# Fitting a minibinder to PxpB

The surface this binder covers is made mostly of loops, with a few strands alongside. One loop presents a phenylalanine flanked by small residues, and around it lie other aromatic rings, prolines and arginines. The target is the 5-oxoprolinase subunit PxpB from Actinomycetes, or possibly one domain of it.

Target sequence: MRLRRCGTNAVLVEVDSLDEVEAVRAAVAAAGLPDVVELVPAARTVLVATRPGGLPAVRRVLADADLAHRSATGSAEVVIPVTYDGPDLDLVAETAGLTRAEVVELHSGAEYQVAFCGFAPGFAYLVGLPDPLRQPRLDSPRTRVPAGSVGVAGEYTAAYPRATPGGWRLIGRTDAPLFDPRRPAPALLAPGDRVRFEATR

Starting binder, 72 residues: MKEKFFKAFVELTKELMPGISDEEIQVVADDFLLYYFKRLDKAEDDEEEYEEAVDELLDFIEEEVELWIEFR

Modelled complex:
């Protein structure tokens, strides 16, 4: 399910089938939201129009419906593909007393859980980092950490959802959409989620 | 100024992320404010750089807060 803004008081919900169109229409209708003024299904879309200020409640209903659908399709663990070519990979290996390959094997071989969110939506602090990979932060934070950068700091690992300044040691990068405003739940990761990293070639 | 800003950041983060602990907020603050606070320290004799660093910090906070409010 993907969302597209239509001005300030409407959202277009894009889905893959007519059955999903009806499911979305029914979920929004069943919520009984007082500020929804129009609900227009089509072949692959549902337009939801609201009074001013009505969209947040609609987004919450859509996020709940999307999560219920994802749970029904059997995905409780998030797998994040990583290219382990980060600029600090050699520094992390040196600090840990490991080879680059051993750092990659330990980081990608562990099972993680989201403990809490960072200030940037989609930034999730993951616990479960193997002890040898525990790293200090950089003494001088980078002015710009690229979006998708995968890093380690203290007992945590995380991926940066957007380009920001940051002091984490960067071991790789991912193309996974950590934050996508077109999703009903825009953040890929939420507190309590189980996460694994998968090395790509 | 940094002390007052840090206290406001903590209160804002508690509003955006109900259930977050004070210890977790400290981790968040250290990761997201440190760059800007170091810039402010280095710019103590350079008014233009100081004001630029403040403006960028405020822009960063505003952008992230807007995203939290819109998609929370």

Binding is judged here by a computer model, so structures and outcomes alike are computed rather than measured.

At the start, three binder helices gather around the target's F119. Helix 2 also reaches the target's F116, Y125 and P141, while helix 3 extends to its R162 and F179. All mutations are in the binder, and residues numbered above 100 belong to the target. Each mutant is made from the running best, initially the starting design.

## 1. V28→W, I61→Y, F71→W

Rank this triple mutant against the running best: which is predicted to bind more strongly?

Result: The running best, by far. Its V28 and I61 lie against the target's F119, and F71 rests on F179, P181 and P186. The mutant cannot be placed reliably. All three side chains grow, so crowding is plausible, but no single mutation can be blamed.

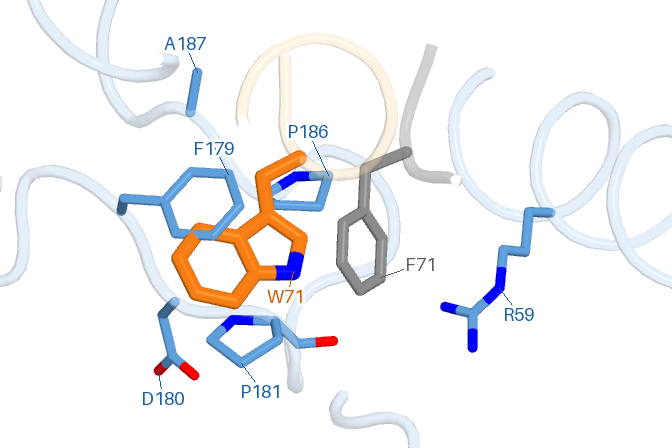
F71→W near target F179, P181 and P186, with the old side chain gray, the new one orange and target residues blue. Throughout, dashed lines are the polar contacts of just the one model drawn; the text follows the consensus of the predictions, so the two can differ.

## 2. E24→F

Can we expect E24→F to give the target a stronger partner?

Result: No, a far weaker one is predicted. E24, on helix 2, touches the target's F116. Another ring might seem a natural neighbour, yet no dependable binding arrangement emerges. Perhaps this position needs a flexible, polar side chain.

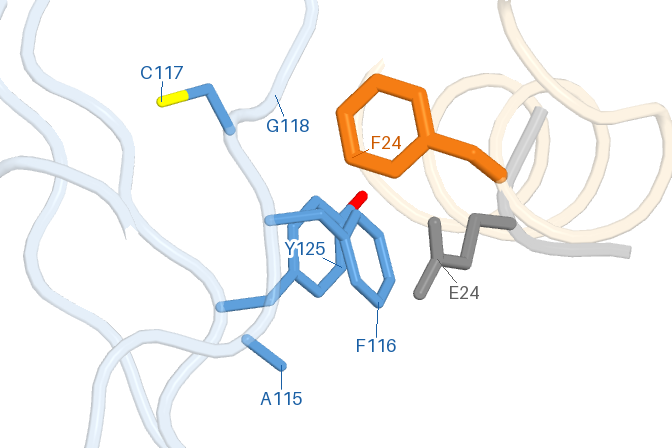
E24→F beside target F116, C117 and Y125.

## 3. F60→L

Would the F60→L mutant be expected to bind less well than the running best?

Result: Yes, far less well in the prediction. F60, on helix 3, meets the target's F119, and with leucine the binder's placement becomes uncertain. Leucine is also hydrophobic, which suggests that the ring's size or flat face matters.

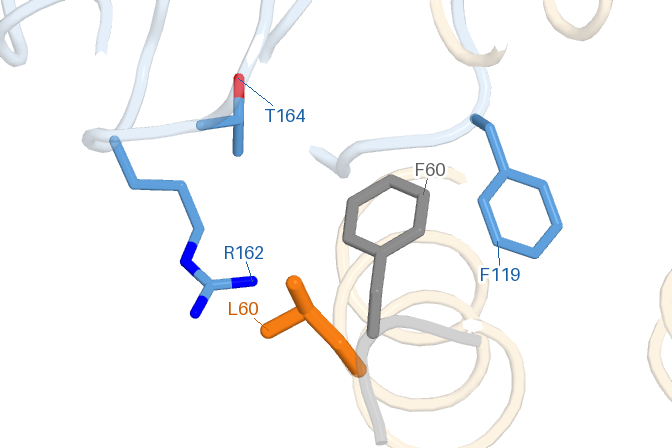
F60→L with target F119, R162 and T164.

## 4. M17→S, V28→L, D31→Y

Is this mutant worth synthesizing if the goal is tighter binding?

Result: No, its predicted binding is much worse. The binder's loop residue M17 touches C117, and V28 sits against the F119 loop. D31 hydrogen-bonds to the target's Y125 and W168 and forms a salt bridge with R137. Tyrosine cannot supply that charge, a likely cost, though the mutations come together and the new contacts are unresolved.

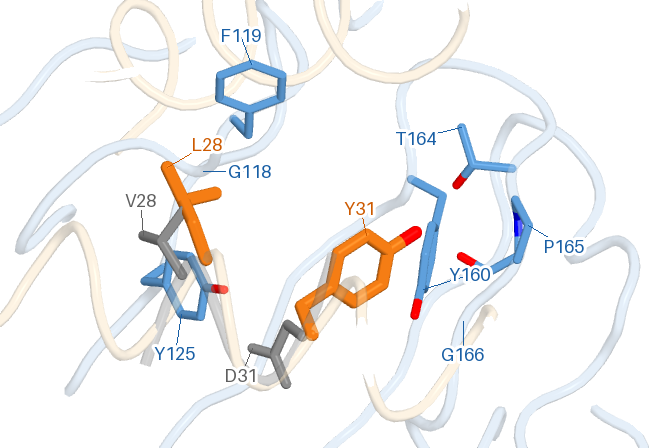
D31→Y and V28→L near target G118, F119 and Y125.

## 5. L12→Y, F32→V, F71→W

Do these mutations improve complementarity at the modelled interface?

Result: No, predicted binding worsens sharply. L12 on helix 1 touches the target's F119, F32 on helix 2 spans G118, F119, A120 and F123, and F71 covers the F179 patch. Valine probably cannot fill the space F32 leaves, but without a trustworthy complex the other mutations remain suspects too.

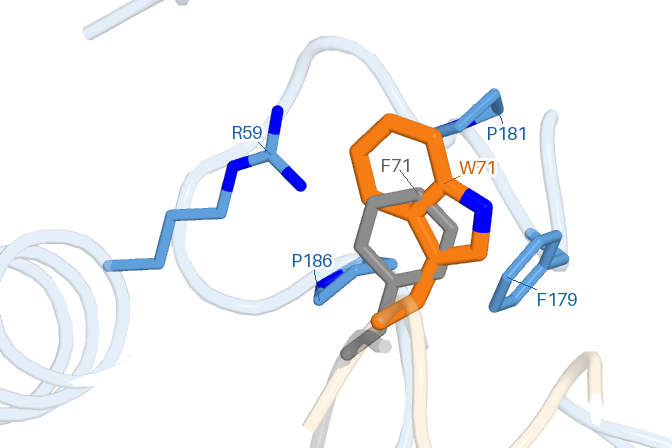
F71→W with target R59, F179, P181 and P186.

## 6. F32→M, E63→Q, E64→K

Which ranks as the stronger predicted binder, this mutant or the running best?

Result: The running best, by a wide margin. Its E63 and E64, on helix 3, form salt bridges with the target's R162. The mutant, whose placement is unreliable, neutralizes one charge, reverses the other and removes the F32 ring. Repulsion between lysine and arginine may contribute.

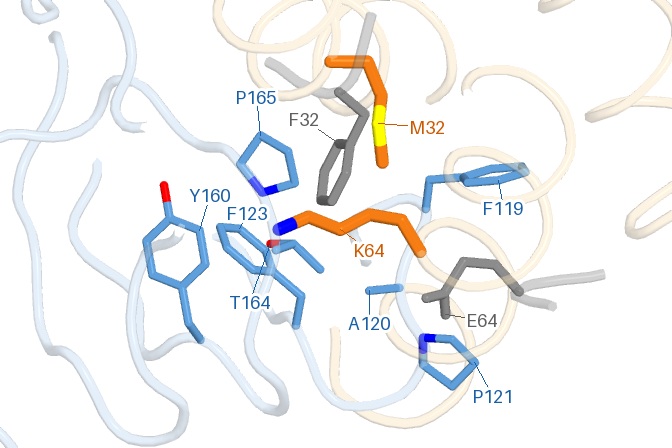
F32→M and E64→K near target F119, A120, P121 and F123.

## 7. Y35→V

Could you say whether Y35→V gives the target a stronger partner in the model?

Result: It gives a much weaker predicted partner. Y35 extends from helix 2 to the target's P141, T143 and P165. Aromatic rings sit well against prolines, and valine is probably too short to span this gap, although its own contacts cannot be established.

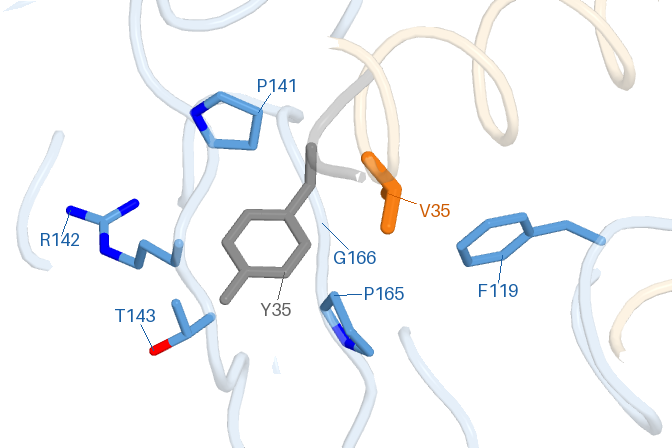
Y35→V with target P141, T143 and P165.

## 8. K38→L

Would the model have K38→L binding less well than the running best?

Result: Yes, predicted binding falls steeply. K38, on helix 2, donates a hydrogen bond to the backbone of the target's D139. A leucine side chain cannot, which may help explain why no convincing complex appears.

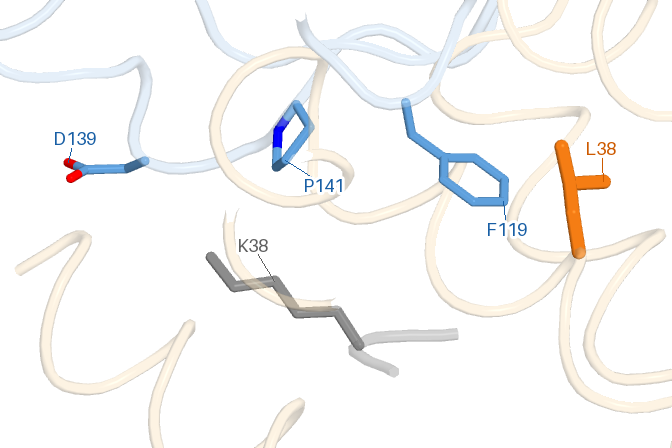
K38→L near target D139 and P141.

## 9. E24→Q, K38→Q, E64→M

If we want tighter binding, is this combination worth making?

Result: Likely yes; it is predicted to bind better and becomes the running best. Q24 still touches the target's F116, and Q38 keeps the D139 backbone bond while adding contact with P141. M64 gives up the salt bridge and P121 but lies along F119, A120 and R162. Elsewhere, the binder's F60 shifts from F119 to T164, and F32 loses A120 and F123.

Glutamine preserves the polarity that E24→F and K38→L remove, and methionine may suit its largely nonpolar neighbours, but the credit belongs to the set.

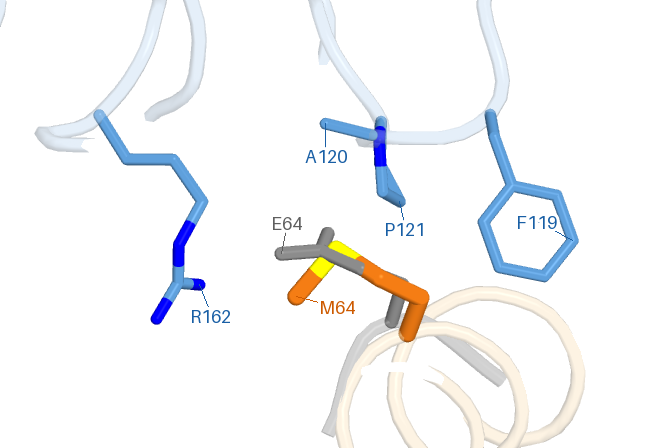
E64→M with target F119, A120, P121 and R162.

## 10. V27→I, I61→M, F71→Y

Does this trio make the modelled surfaces more complementary?

Result: Yes, predicted binding improves, and all three mutations carry forward. I27 retains the target's F116, Y125 and Y156, and M61 retains F119. Y71 stays on F179, P181 and P186 while leaving the target's R59. The binder's F32 gains G118, A120 and F123, and L12 loses F119. These conservative changes may together seat the helices more snugly.

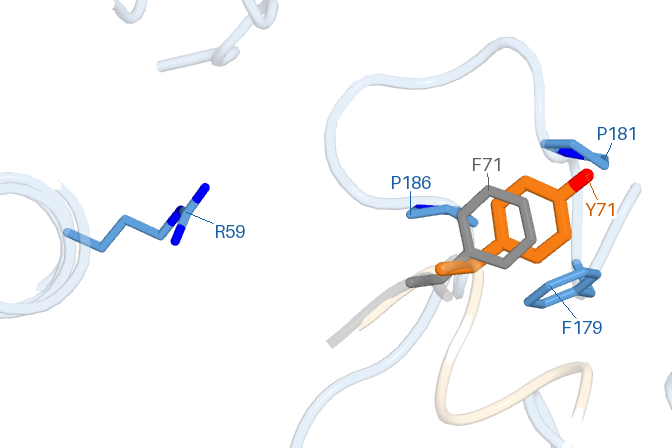
F71→Y beside target R59, F179, P181 and P186.

## 11. T13→V, F32→H, L67→I

Set this mutant beside the running best: which has the stronger computed binding?

Result: The running best is predicted to be stronger. H32 gains a hydrogen bond to the backbone of the target's F119 but loses G118 and A120. Binder position 13 only grazes F119 either way, and I67 keeps P121 while trading R162 for F179. The new bond may not repay the cost of burying a more polar ring.

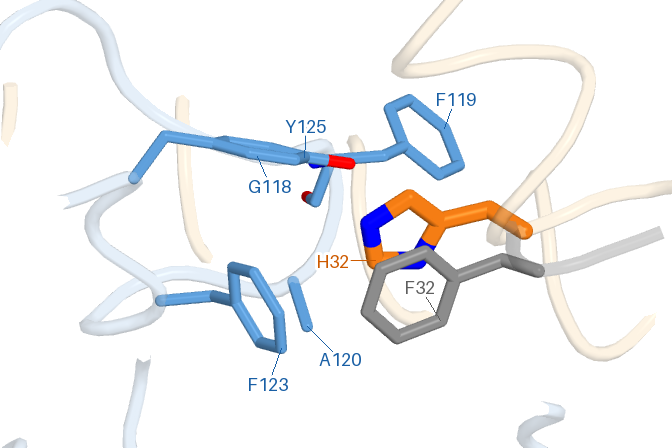
F32→H with target G118, F119, A120 and F123.

## 12. I20→F

Should we expect a stronger partner from I20→F?

Result: No, the prediction is a weaker one. I20, in a binder loop, only brushes the target's F116 and C117. Phenylalanine makes fuller contact with C117, while the binder's W68 loses that residue and M17 gains F119. The ring may displace its neighbours, but the contacts do not clearly explain the decline.

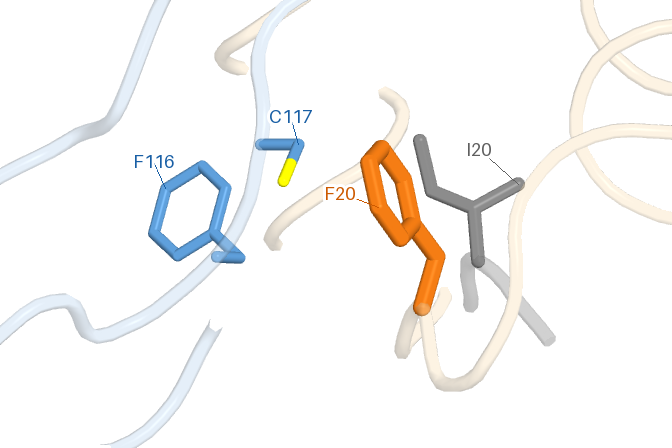
I20→F beside target F116 and C117.

## 13. F32→L

Would F32→L be predicted to bind less well than the running best?

Result: Yes, computed binding is weaker. Leucine keeps the target's F119 but no longer reaches G118, A120 or F123. This mutant isolates position 32, and it suggests that a broad ring covers the loop better than a branched aliphatic side chain.

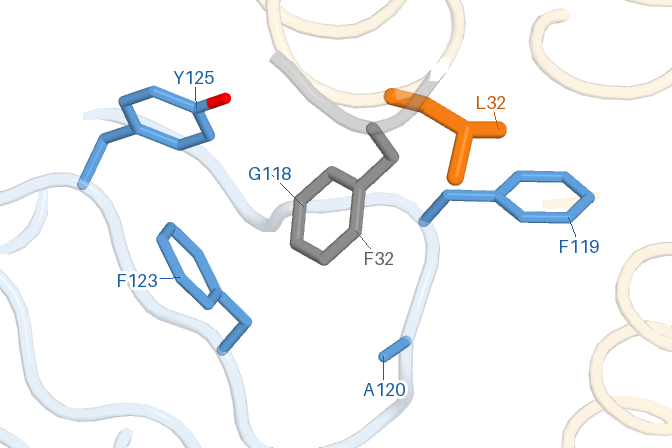
F32→L with target G118, F119, A120 and F123.

## 14. T13→V, I27→L, F32→H

Would you synthesize this mutant in pursuit of tighter binding?

Result: Better not; it is predicted to bind far worse. L27 keeps the target's Y156 but loses F116 and Y125. H32 bonds to the F119 backbone while losing G118, A120 and F123, and V13 remains marginal. The binder's L12 gains F119 as M61 loses it. The larger drop than in mutant 11 points toward side-chain shape at position 27, though the two also differ at 67.

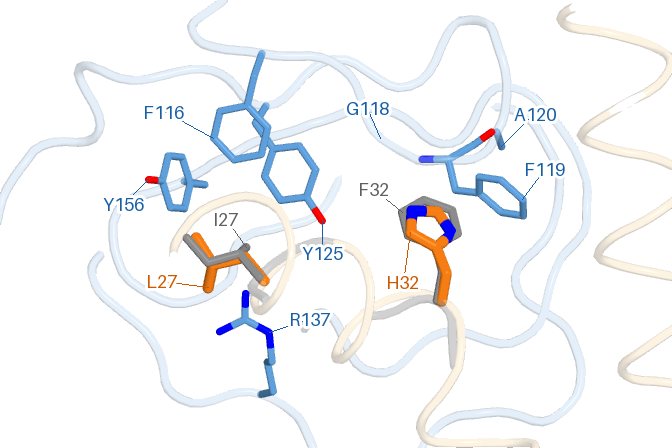
F32→H and I27→L among target F116, F119, Y125 and Y156.

## 15. F9→Q, M17→W, Y71→F

Do these changes improve the computed fit to the target?

Result: No, predicted binding worsens. Q9 still touches the target's F119, W17 adds P191 to C117, and F71 regains the target's R59. Elsewhere, the binder's L12 and W68 gain F119, I20 gains F116, and W68 loses C117. Added contacts thus guarantee little. Placing polar glutamine against F119 is one possible cost.

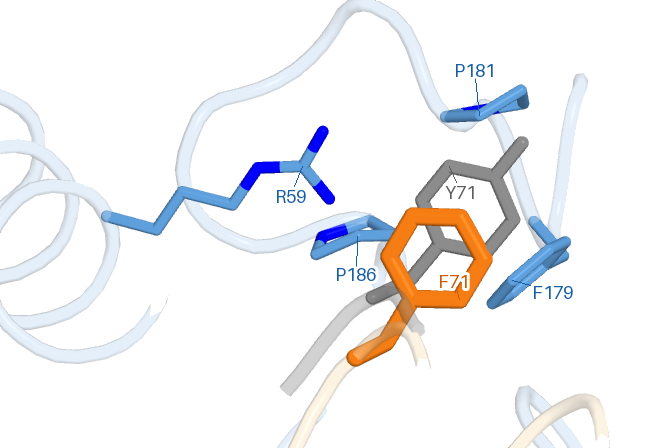
Y71→F with target R59, F179, P181 and P186.

## 16. V28→N

Rank V28→N against the running best: which should bind more strongly in the model?

Result: The mutant is predicted to be stronger and becomes the running best. V28 lies against the target's F116, G118, F119 and Y125. Asparagine keeps G118 and Y125 and hydrogen-bonds to the backbone of C117 and F119. The binder's T13 also gains F119, and M17 gains G118. A compact amide probably satisfies backbone groups that valine can only cover, something the tryptophan and leucine of earlier mutants are poorly suited to do.

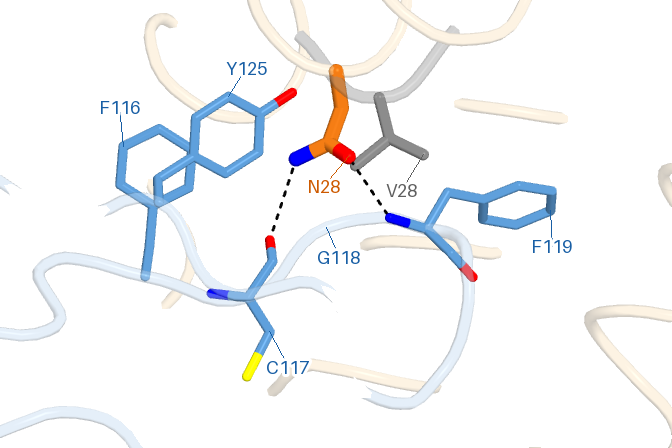
V28→N with target C117, G118, F119 and Y125.

## 17. D31→G, F32→L, M61→Y

Can you tell whether this combination offers the target a stronger predicted partner?

Result: It is computed to be a far weaker one, with no reliable placement. Glycine removes the side chain that engages the target's Y125, W168 and R137, and may loosen helix 2. F32→L is already unfavorable alone, and tyrosine may crowd the spot where M61 meets F119. Their shares cannot be separated.

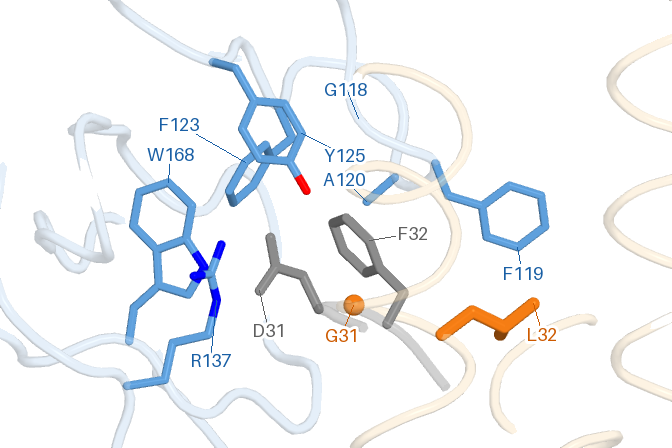
D31→G and F32→L near target F119, Y125, R137 and W168.

## The overall best design

Mutant 16 is the overall best, with far better predicted binding than the start and a confidently modelled interface. It carries E24→Q, V27→I, V28→N, K38→Q, I61→M, E64→M and F71→Y.

Final sequence: MKEKFFKAFVELTKELMPGISDEQIQINADDFLLYYFQRLDKAEDDEEEYEEAVDELLDFMEEMVELWIEYR

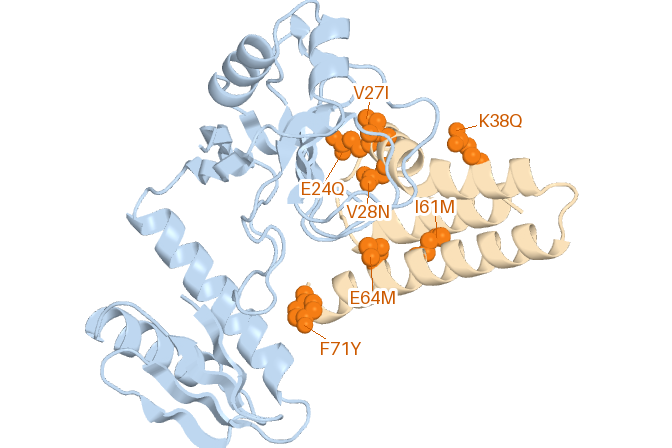
The whole final complex, with the target pale blue, the binder pale orange and side chains that differ from the start as orange spheres.

What, then, does this target want? The predictions favor a largely hydrophobic enclosure for its F119, built from the binder's F9, F32, F60, M61 and M64. Single mutations support aromatic rings at 32 and 60, and at 35 between the target's P141 and P165. On the flanks, the favored design sets I27 against F116, Y125 and Y156, and Y71 against F179 and nearby prolines.

The predictions also favor polar groups with specific partners: the binder's N28 and W68 at the backbone of the F119 loop, and D31 at Y125, W168 and R137, although D31 is changed only in combinations. Binder positions 24 and 38 fare best with flexible polar side chains, even though Q38's bond to D139 is absent from the final model.

They argue against shrinking the rings at binder positions 32, 35 and 60, and against phenylalanine at 20 or 24 or leucine at 38. More tentatively, they disfavor bulk at 28, leucine at 27, histidine at 32 and loss of the aspartate at 31.